The target was an addiction module toxin of the RelE/StbE family, from Hyphomicrobiales.

Target sequence: MWTIRVEKRALKDISRLQRSDQRRILDFLENRLAQRDNPRELGEALTGPLAGLWKYRVGSFRILTRIDDSAIAIWVVQVGDRREVYR

Starting minibinder sequence: MKNYENMTPEEVLKSATGISIEDLKEGKYKAELLGPSDGKDEPVFIALVSVEEPDSAVLIKVTKEQGEEIIKITEEAEKKLEEQ

Folding the sequences together gives this model.
């Protein structure tokens, strides 16, 4: 079972969302992503300047993470609408 | 591993995050409640923000009862440190 860690930027991203969207994202992180043996299976590896990050879709939102296998931790680095995350 | 719903607050904290209850009692974390709090919403989500490294938080899913105990402990620790 993985620990979800949230960087300050991502915590602000989540806190700004409407409560229903917050719930959907938090449910995904804790109920699906953290419970998976290999969380990479639910997402897409990014390349180029974003190499080392993994992207996940929750409705219209995108969640960017960094996975630390040694600490068994998933670091959430950014959350936003698909148009905002790529800026 | 058993359902988190049957764990003590100490057990769910350590199982989900690796954080000990003693760390909370020493004031190493602040708790932030996430999502709606209308008294019937379970599970509850809490972000534990490290006091020494506030650039990140650890997210946990708990029952209402577990969450109330965790928040209580962090608030008591914060108050105790202010009195010193």
């Amino acid at each position: 079972m993985w620990t979800i860690r949230v960087e300050k930027r991502a915590l602000k991203d989540i806190s700004r969302l409407q409560r229903s969207d917050q719930r959907r994202i938090l449910d995904f992180l804790e109920n699906r992503l953290a419970q998976r043996d290999n969380p990479r299976e639910l997402g897409e590896a990014l390349t180029g300047p974003l190499a080392g990050l993994w992207k996940y879709r929750v409705g219209s939102f995108r969640i960017l993470t960094r996975i630390d296998d040694s600490a068994i931790a998933i670091w959430v680095v950014q959350v936003g609408d698909r148009r905002e995350v790529y800026r | 591993m058993k359902n988190y719903e049957n764990m003590t607050p100490e057990e769910v904290l350590k199982s989900a995050t690796g954080i000990s209850i003693e760390d909370l009692k020493e004031g190493k974390y602040k708790a932030e409640l996430l999502g709606p709090s209308d008294g019937k919403d379970e599970p509850v989500f809490i972000a534990l923000v490290s006091v020494e490294e506030p650039d990140s938080a650890v997210l946990i899913k708990v029952t209402k009862e577990q969450g109330e105990e965790i928040i209580k402990i962090t608030e008591e620790a914060e108050k105790k440190l202010e009195e010193q």

All structures and verdicts here came from computed predictions, and none from measurement.

Scored the binder's p.Glu32Thr variant; predicted verdict: inconsequential. Glu32, on the first strand, had only grazed target Leu11 and Ser15, and threonine made no lasting contact, so there was probably little to lose. The starting design remained the template.

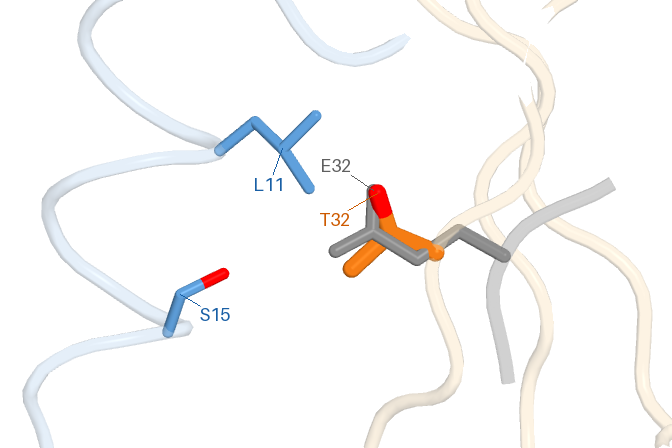
The p.Glu32Thr mutation, with the old side chain in gray, the new one in orange, and target Leu11 and Ser15 in blue. Each close-up shows one of several predicted models, with close polar atoms joined by dashes; the text counts only contacts that most of the models share.

The variant with p.Glu42Ile and p.Lys61Met, set against the template, was a weaker predicted binder. Loop residue Glu42 had brushed target Arg23, while Lys61, on the third strand, had rested against target Glu30 and hydrogen-bonded to Asn31. The variant could not be placed reliably and was dropped. Methionine lacks lysine's donor group, a plausible cost, though neither mutation was tested alone.

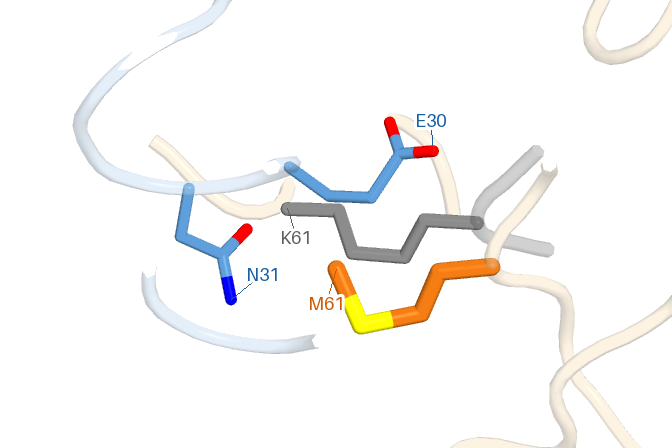
The p.Lys61Met mutation beside target Glu30 and Asn31.

Combining p.Ala57Glu with p.Leu59Asn was likely a setback. These third-strand positions had paired backbone to backbone with target Val6 and Ile4, respectively, and binder Leu59 had also nestled against target Ile4, Leu26 and Glu30. No dependable complex emerged, perhaps because polar side chains suited this largely hydrophobic patch poorly. The template stood.

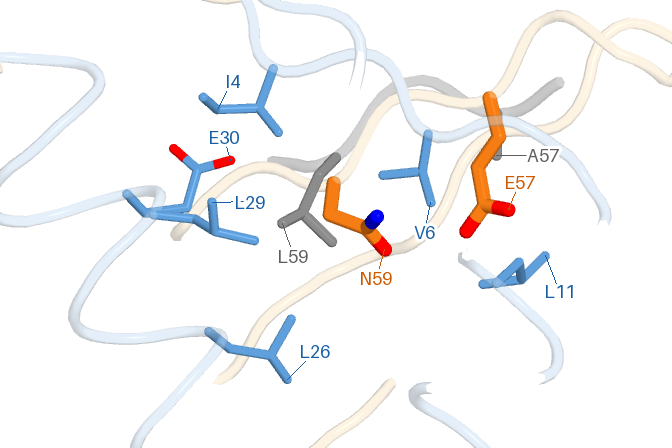
The p.Leu59Asn and p.Ala57Glu mutations, overlaid on the template's pose, with target Ile4, Val6, Leu26 and Glu30.

Scored p.Ala16Ile with p.Pro36Glu; predicted verdict: beneficial. In the first helix, position 16 gave up its backbone hydrogen bond to target Thr3. Loop residue Pro36 had skimmed target Arg23, and glutamate lightly reached Arg19 as well. Binder Gly35 gained a backbone hydrogen bond to target Arg23, while binder Leu34 lost its packing against target Leu11. An acid near two arginines or a more flexible loop might have helped, but the credit could not be divided. Both mutations entered the template.

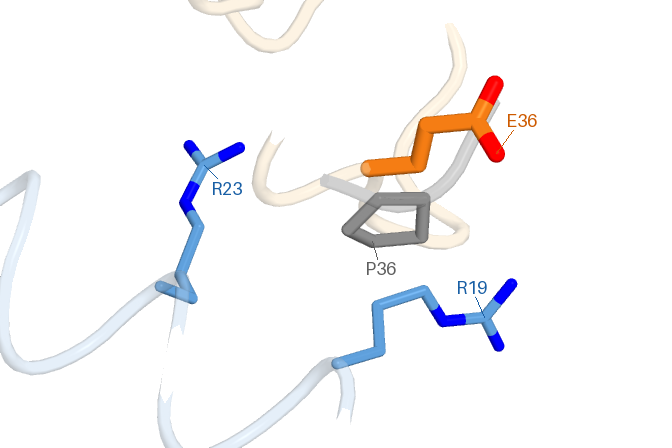
The p.Pro36Glu mutation near target Arg19 and Arg23.

Set against the new template, the variant with p.Glu32Ser and p.Ala47Met was an equivalent binder in the prediction. On the second strand, Ala47 had scarcely reached target Leu11, whereas methionine lay against both Val6 and Leu11. Binder Leu59 also picked up target Leu29. However, serine lost the hydrogen bond that Glu32 now made to target Ser15, and binder Gly35 lost its bond to target Gln22. Added packing may have offset the lost bonds. Neither mutation was kept.

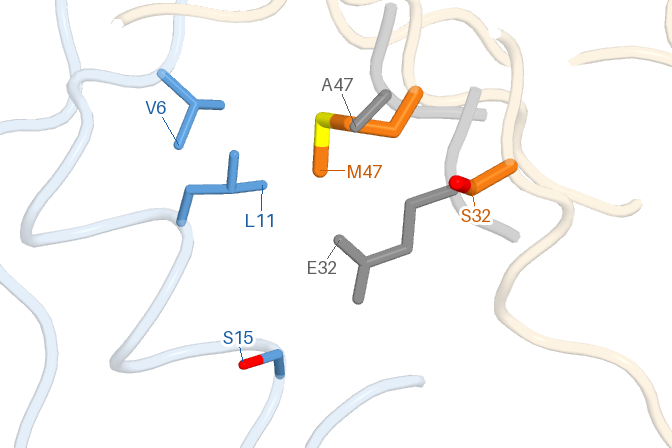
The p.Ala47Met and p.Glu32Ser mutations with target Val6, Leu11 and Ser15.

The p.Phe45Tyr mutation was likely an improvement. Phe45, on the second strand, had lain across the target helix at Arg23, Leu26, Asp27 and Glu30. Tyrosine preserved that packing and added a hydrogen bond to target Asp27. Its hydroxyl apparently suited the polar edge of a surface that already accommodated the ring. This variant became the template.

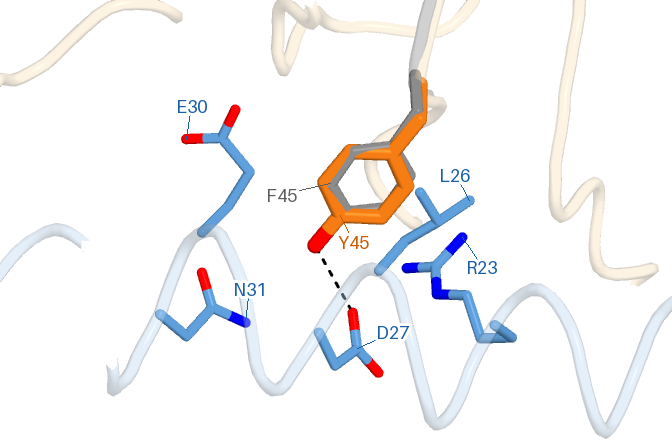
The p.Phe45Tyr mutation with target Arg23, Leu26, Asp27, Glu30 and Asn31.

Scored the p.Glu65Lys variant; computed verdict: inconsequential. Neither side chain at this third-helix position held a contact with the target, which probably explained the tolerance for a reversed charge. Binder Ala47 lost its packing against target Leu11 without evident cost. The template was unchanged.

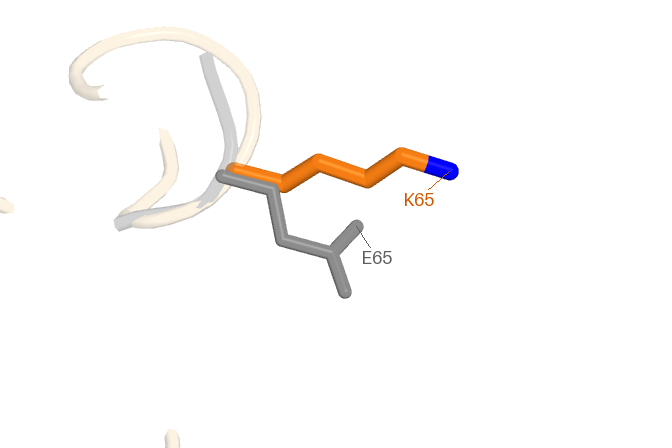
The p.Glu65Lys mutation, with no target residue near enough to draw.

The variant with p.Gly35Phe and p.Lys61His, compared with the template, was predicted to bind far more weakly. The loop backbone at Gly35 had hydrogen-bonded to target Gln22 and Arg23, and binder Lys61 to target Asn31. With no trustworthy pose, the cause stayed uncertain: a bulky ring may have distorted the loop, and histidine may have lacked lysine's reach. Both were discarded.

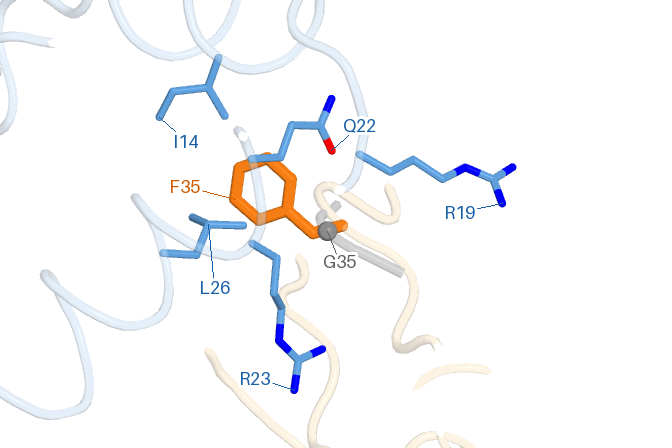
The p.Gly35Phe mutation, overlaid on the template's pose, with target Arg19, Gln22, Arg23 and Leu26.

Pairing p.Glu36Arg with p.Val49Thr was likely an improvement. Glu36 had formed a salt bridge with target Arg19. Arginine instead leaned against that residue and made a backbone hydrogen bond to it, despite their like charges. Position 49, on the second strand, only grazed target Leu11 before and after. Binder Asp38 gained a salt bridge to target Arg19, and binder Ser56 a hydrogen bond to target Arg5. The new contacts may together have outweighed the repulsion, though neither mutation was isolated. Both were carried forward.

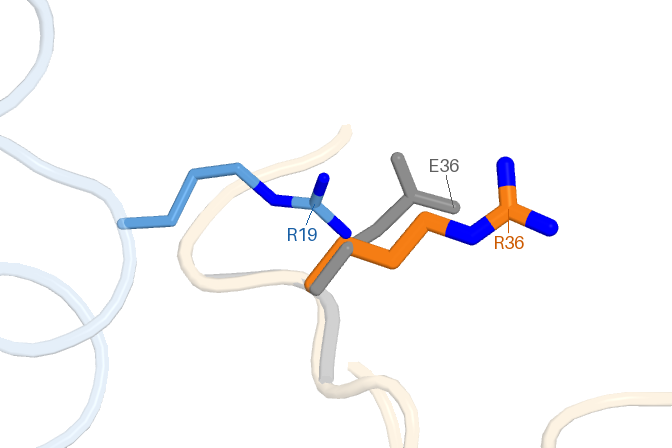
The p.Glu36Arg mutation beside target Arg19.

Scored the p.Gly35Leu variant; predicted verdict: detrimental. Leucine pressed against target Arg19, Arg23 and Leu26, but glycine's backbone hydrogen bonds to target Gln22 and Arg23 disappeared. Binder Glu32, Tyr45 and Ser56 also lost their respective contacts with target Ser15, Arg23 and Arg5. Having no side chain probably let glycine bring the backbone close to the helix, and the template retained it.

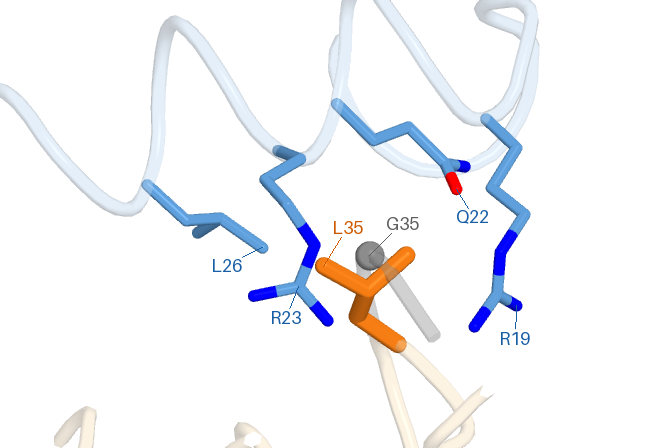
The p.Gly35Leu mutation with target Arg19, Gln22, Arg23 and Leu26.

The variant with p.Gly35Tyr and p.Pro54Glu, set against the template, was modelled as a weaker binder. Tyrosine traded backbone bonds for packing just as leucine had, while loop position 54 stayed in marginal contact with target Lys8. Binder Arg36 no longer crowded the charge of target Arg19, but binder Pro43 lost its backbone bond to target Arg23, and binder Tyr45 its packing there. The resemblance to p.Gly35Leu suggested position 35 as the cause. Neither mutation was kept.

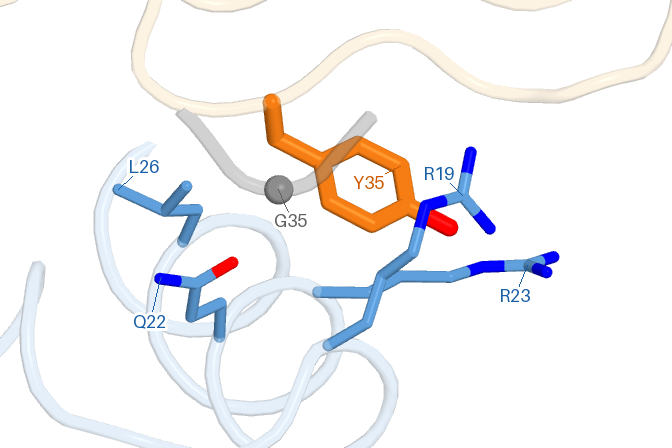
The p.Gly35Tyr mutation with target Arg19, Gln22, Arg23 and Leu26.

Together, p.Ala47Val and p.Ala57Glu were likely a large setback. Ala47 had sat against target Leu11, and binder Ala57 had paired with the backbone of target Val6. The variant found no reliable binding position and was dropped. Glutamate at 57 had now appeared in both unfavorable pairs involving that site, hinting that size or charge there disturbed strand pairing, although valine could have contributed.

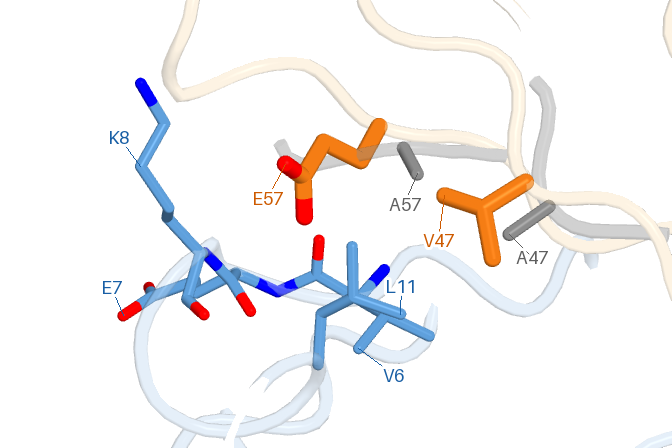
The p.Ala57Glu and p.Ala47Val mutations with target Val6, Glu7, Lys8 and Leu11.

Scored p.Glu32Gln with p.Glu42Lys; predicted verdict: inconsequential. Glutamine preserved the hydrogen bond to target Ser15, which evidently needed no charge. Lysine reduced Glu42's salt bridge with target Arg23 to a glancing contact, and binder Asp38 lost its bridge to target Arg19. These loop salt bridges seemed dispensable. The template stood.

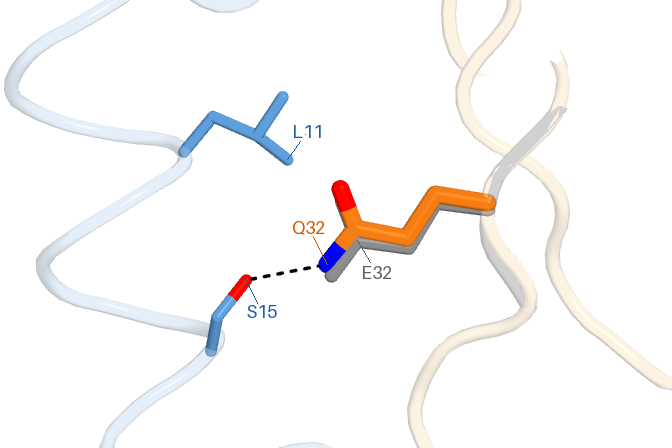
The p.Glu32Gln mutation near target Leu11 and Ser15.

The p.Glu32Leu variant, set against the template, was an equivalent predicted binder. Leucine exchanged the hydrogen bond to target Ser15 for hydrophobic contact with Leu11, and binder Asp38 again lost its salt bridge. Position 32 appeared to matter little, whatever its chemistry. Glutamate stayed.

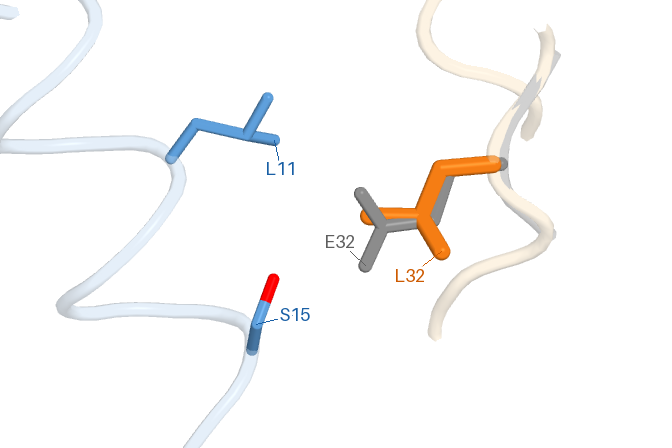
The p.Glu32Leu mutation near target Leu11 and Ser15.

Combining p.Ala57Leu with p.Ile60Val was likely a major setback. On the third strand, Ala57 had paired with target Val6, while binder Ile60 had only brushed target Glu30. No convincing complex was obtained, and both were rejected. Since leucine is uncharged, bulk was a possible explanation common to all the position 57 variants, though each carried a second mutation.

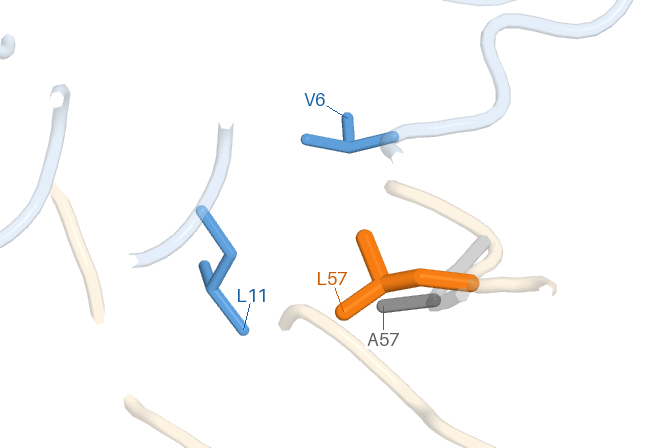
The p.Ala57Leu mutation beside target Val6 and Leu11.

Scored the p.Ile16Gln variant; computed verdict: beneficial. Isoleucine had made no persistent contact, and glutamine only just reached target Thr3, while binder Asp38 lost its bridge to target Arg19. The contacts did not explain the gain. Gln16 joined the template.

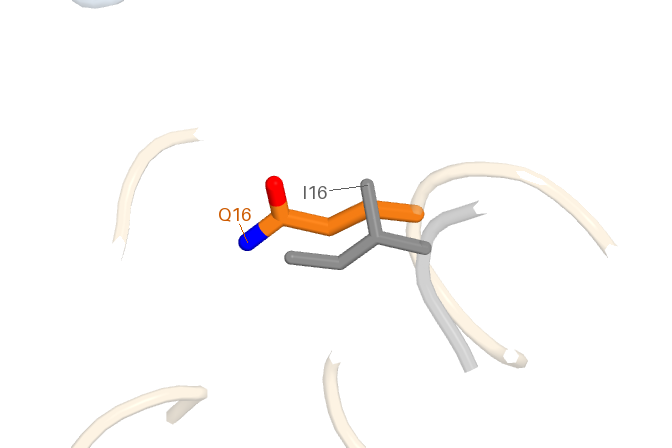
The p.Ile16Gln mutation, with no target residue close enough to show.

The p.Ile60Val variant, compared with that template, was predicted to be a weaker binder. Both side chains merely skimmed target Glu30, so the contacts gave no explanation. The smaller valine may have supported the third strand less well from within the binder. Isoleucine was retained.

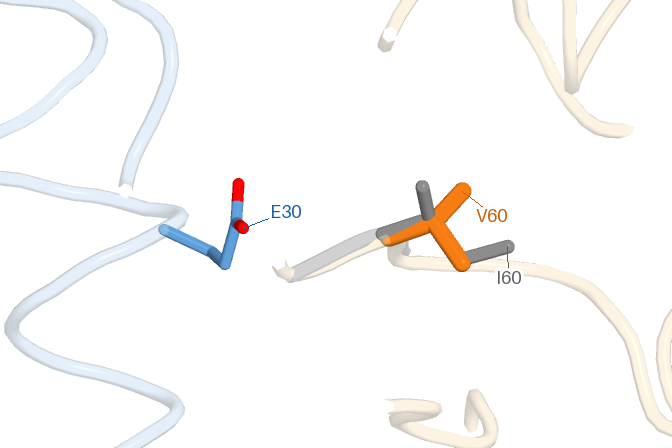
The p.Ile60Val mutation near target Glu30.

The p.Pro43Ser mutation was likely a setback. In this loop, serine kept the backbone bond to target Arg23 but replaced proline's packing with another hydrogen bond. That arginine gained a salt bridge to binder Asp41 and came near the like charge of binder Lys61. Binder Leu34 and Lys61 lost their packing against target Leu11 and Glu30, respectively, and binder Tyr45 lost a hydrogen bond to target Asn31. Proline's rigidity may have kept these contacts aligned, and it stayed.

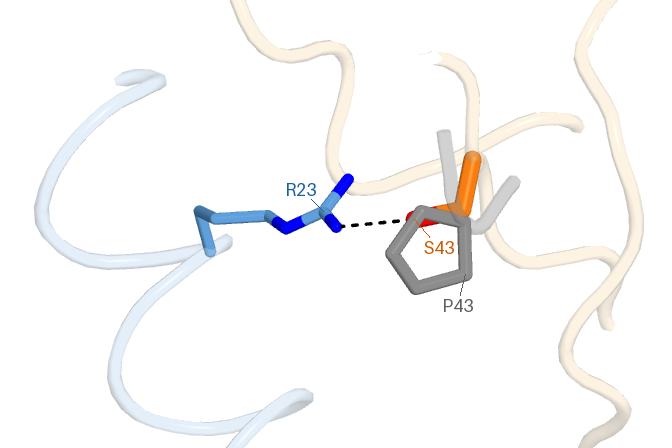
The p.Pro43Ser mutation beside target Arg23.

The best design was the template established by p.Ile16Gln. Relative to the start, it carried p.Ala16Gln, p.Pro36Arg, p.Phe45Tyr and p.Val49Thr, and it was predicted to be far better, with a confidently modelled interface.

Final sequence: MKNYENMTPEEVLKSQTGISIEDLKEGKYKAELLGRSDGKDEPVYIALTSVEEPDSAVLIKVTKEQGEEIIKITEEAEKKLEEQ

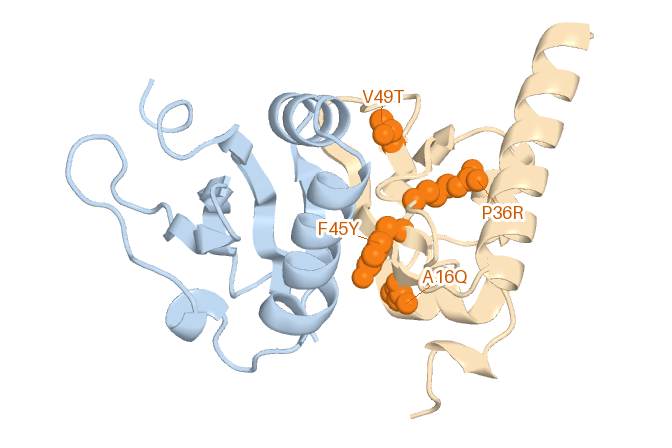
The whole final complex, with the target in pale blue, the binder in pale orange, and side chains that differ from the start as orange spheres.

The predictions favored a binder that paired one strand with the target's own and covered the neighboring helices. Binder Asp55, Ala57 and Leu59 supplied backbone bonds to target Lys8, Val6 and Ile4, while binder Ser56 rested on target Trp75. Hydrophobic binder residues Leu34 and Leu59 between them covered target Ile4, Leu11, Leu26 and Leu29, and the long, hydrogen-bonding binder Lys61 reached target Glu30 and Asn31. The most readily explained gain was tyrosine at binder position 45, which joined aromatic packing to hydrogen bonds with target Asp27 and Asn31.

In the binder loop facing target Arg19, Gln22 and Arg23, the predictions favored glycine at 35 and proline at 43, and backbone shape seemed to count for more than complementary charge. They also preferred binder Gln16 and Ile60, for unclear reasons, while positions 32 and 65 tolerated the changes tried. They argued against bulky side chains at 35, serine at 43 and valine at 60, and, on the evidence of paired mutations only, against enlarging Ala57, making Leu59 polar or replacing Lys61.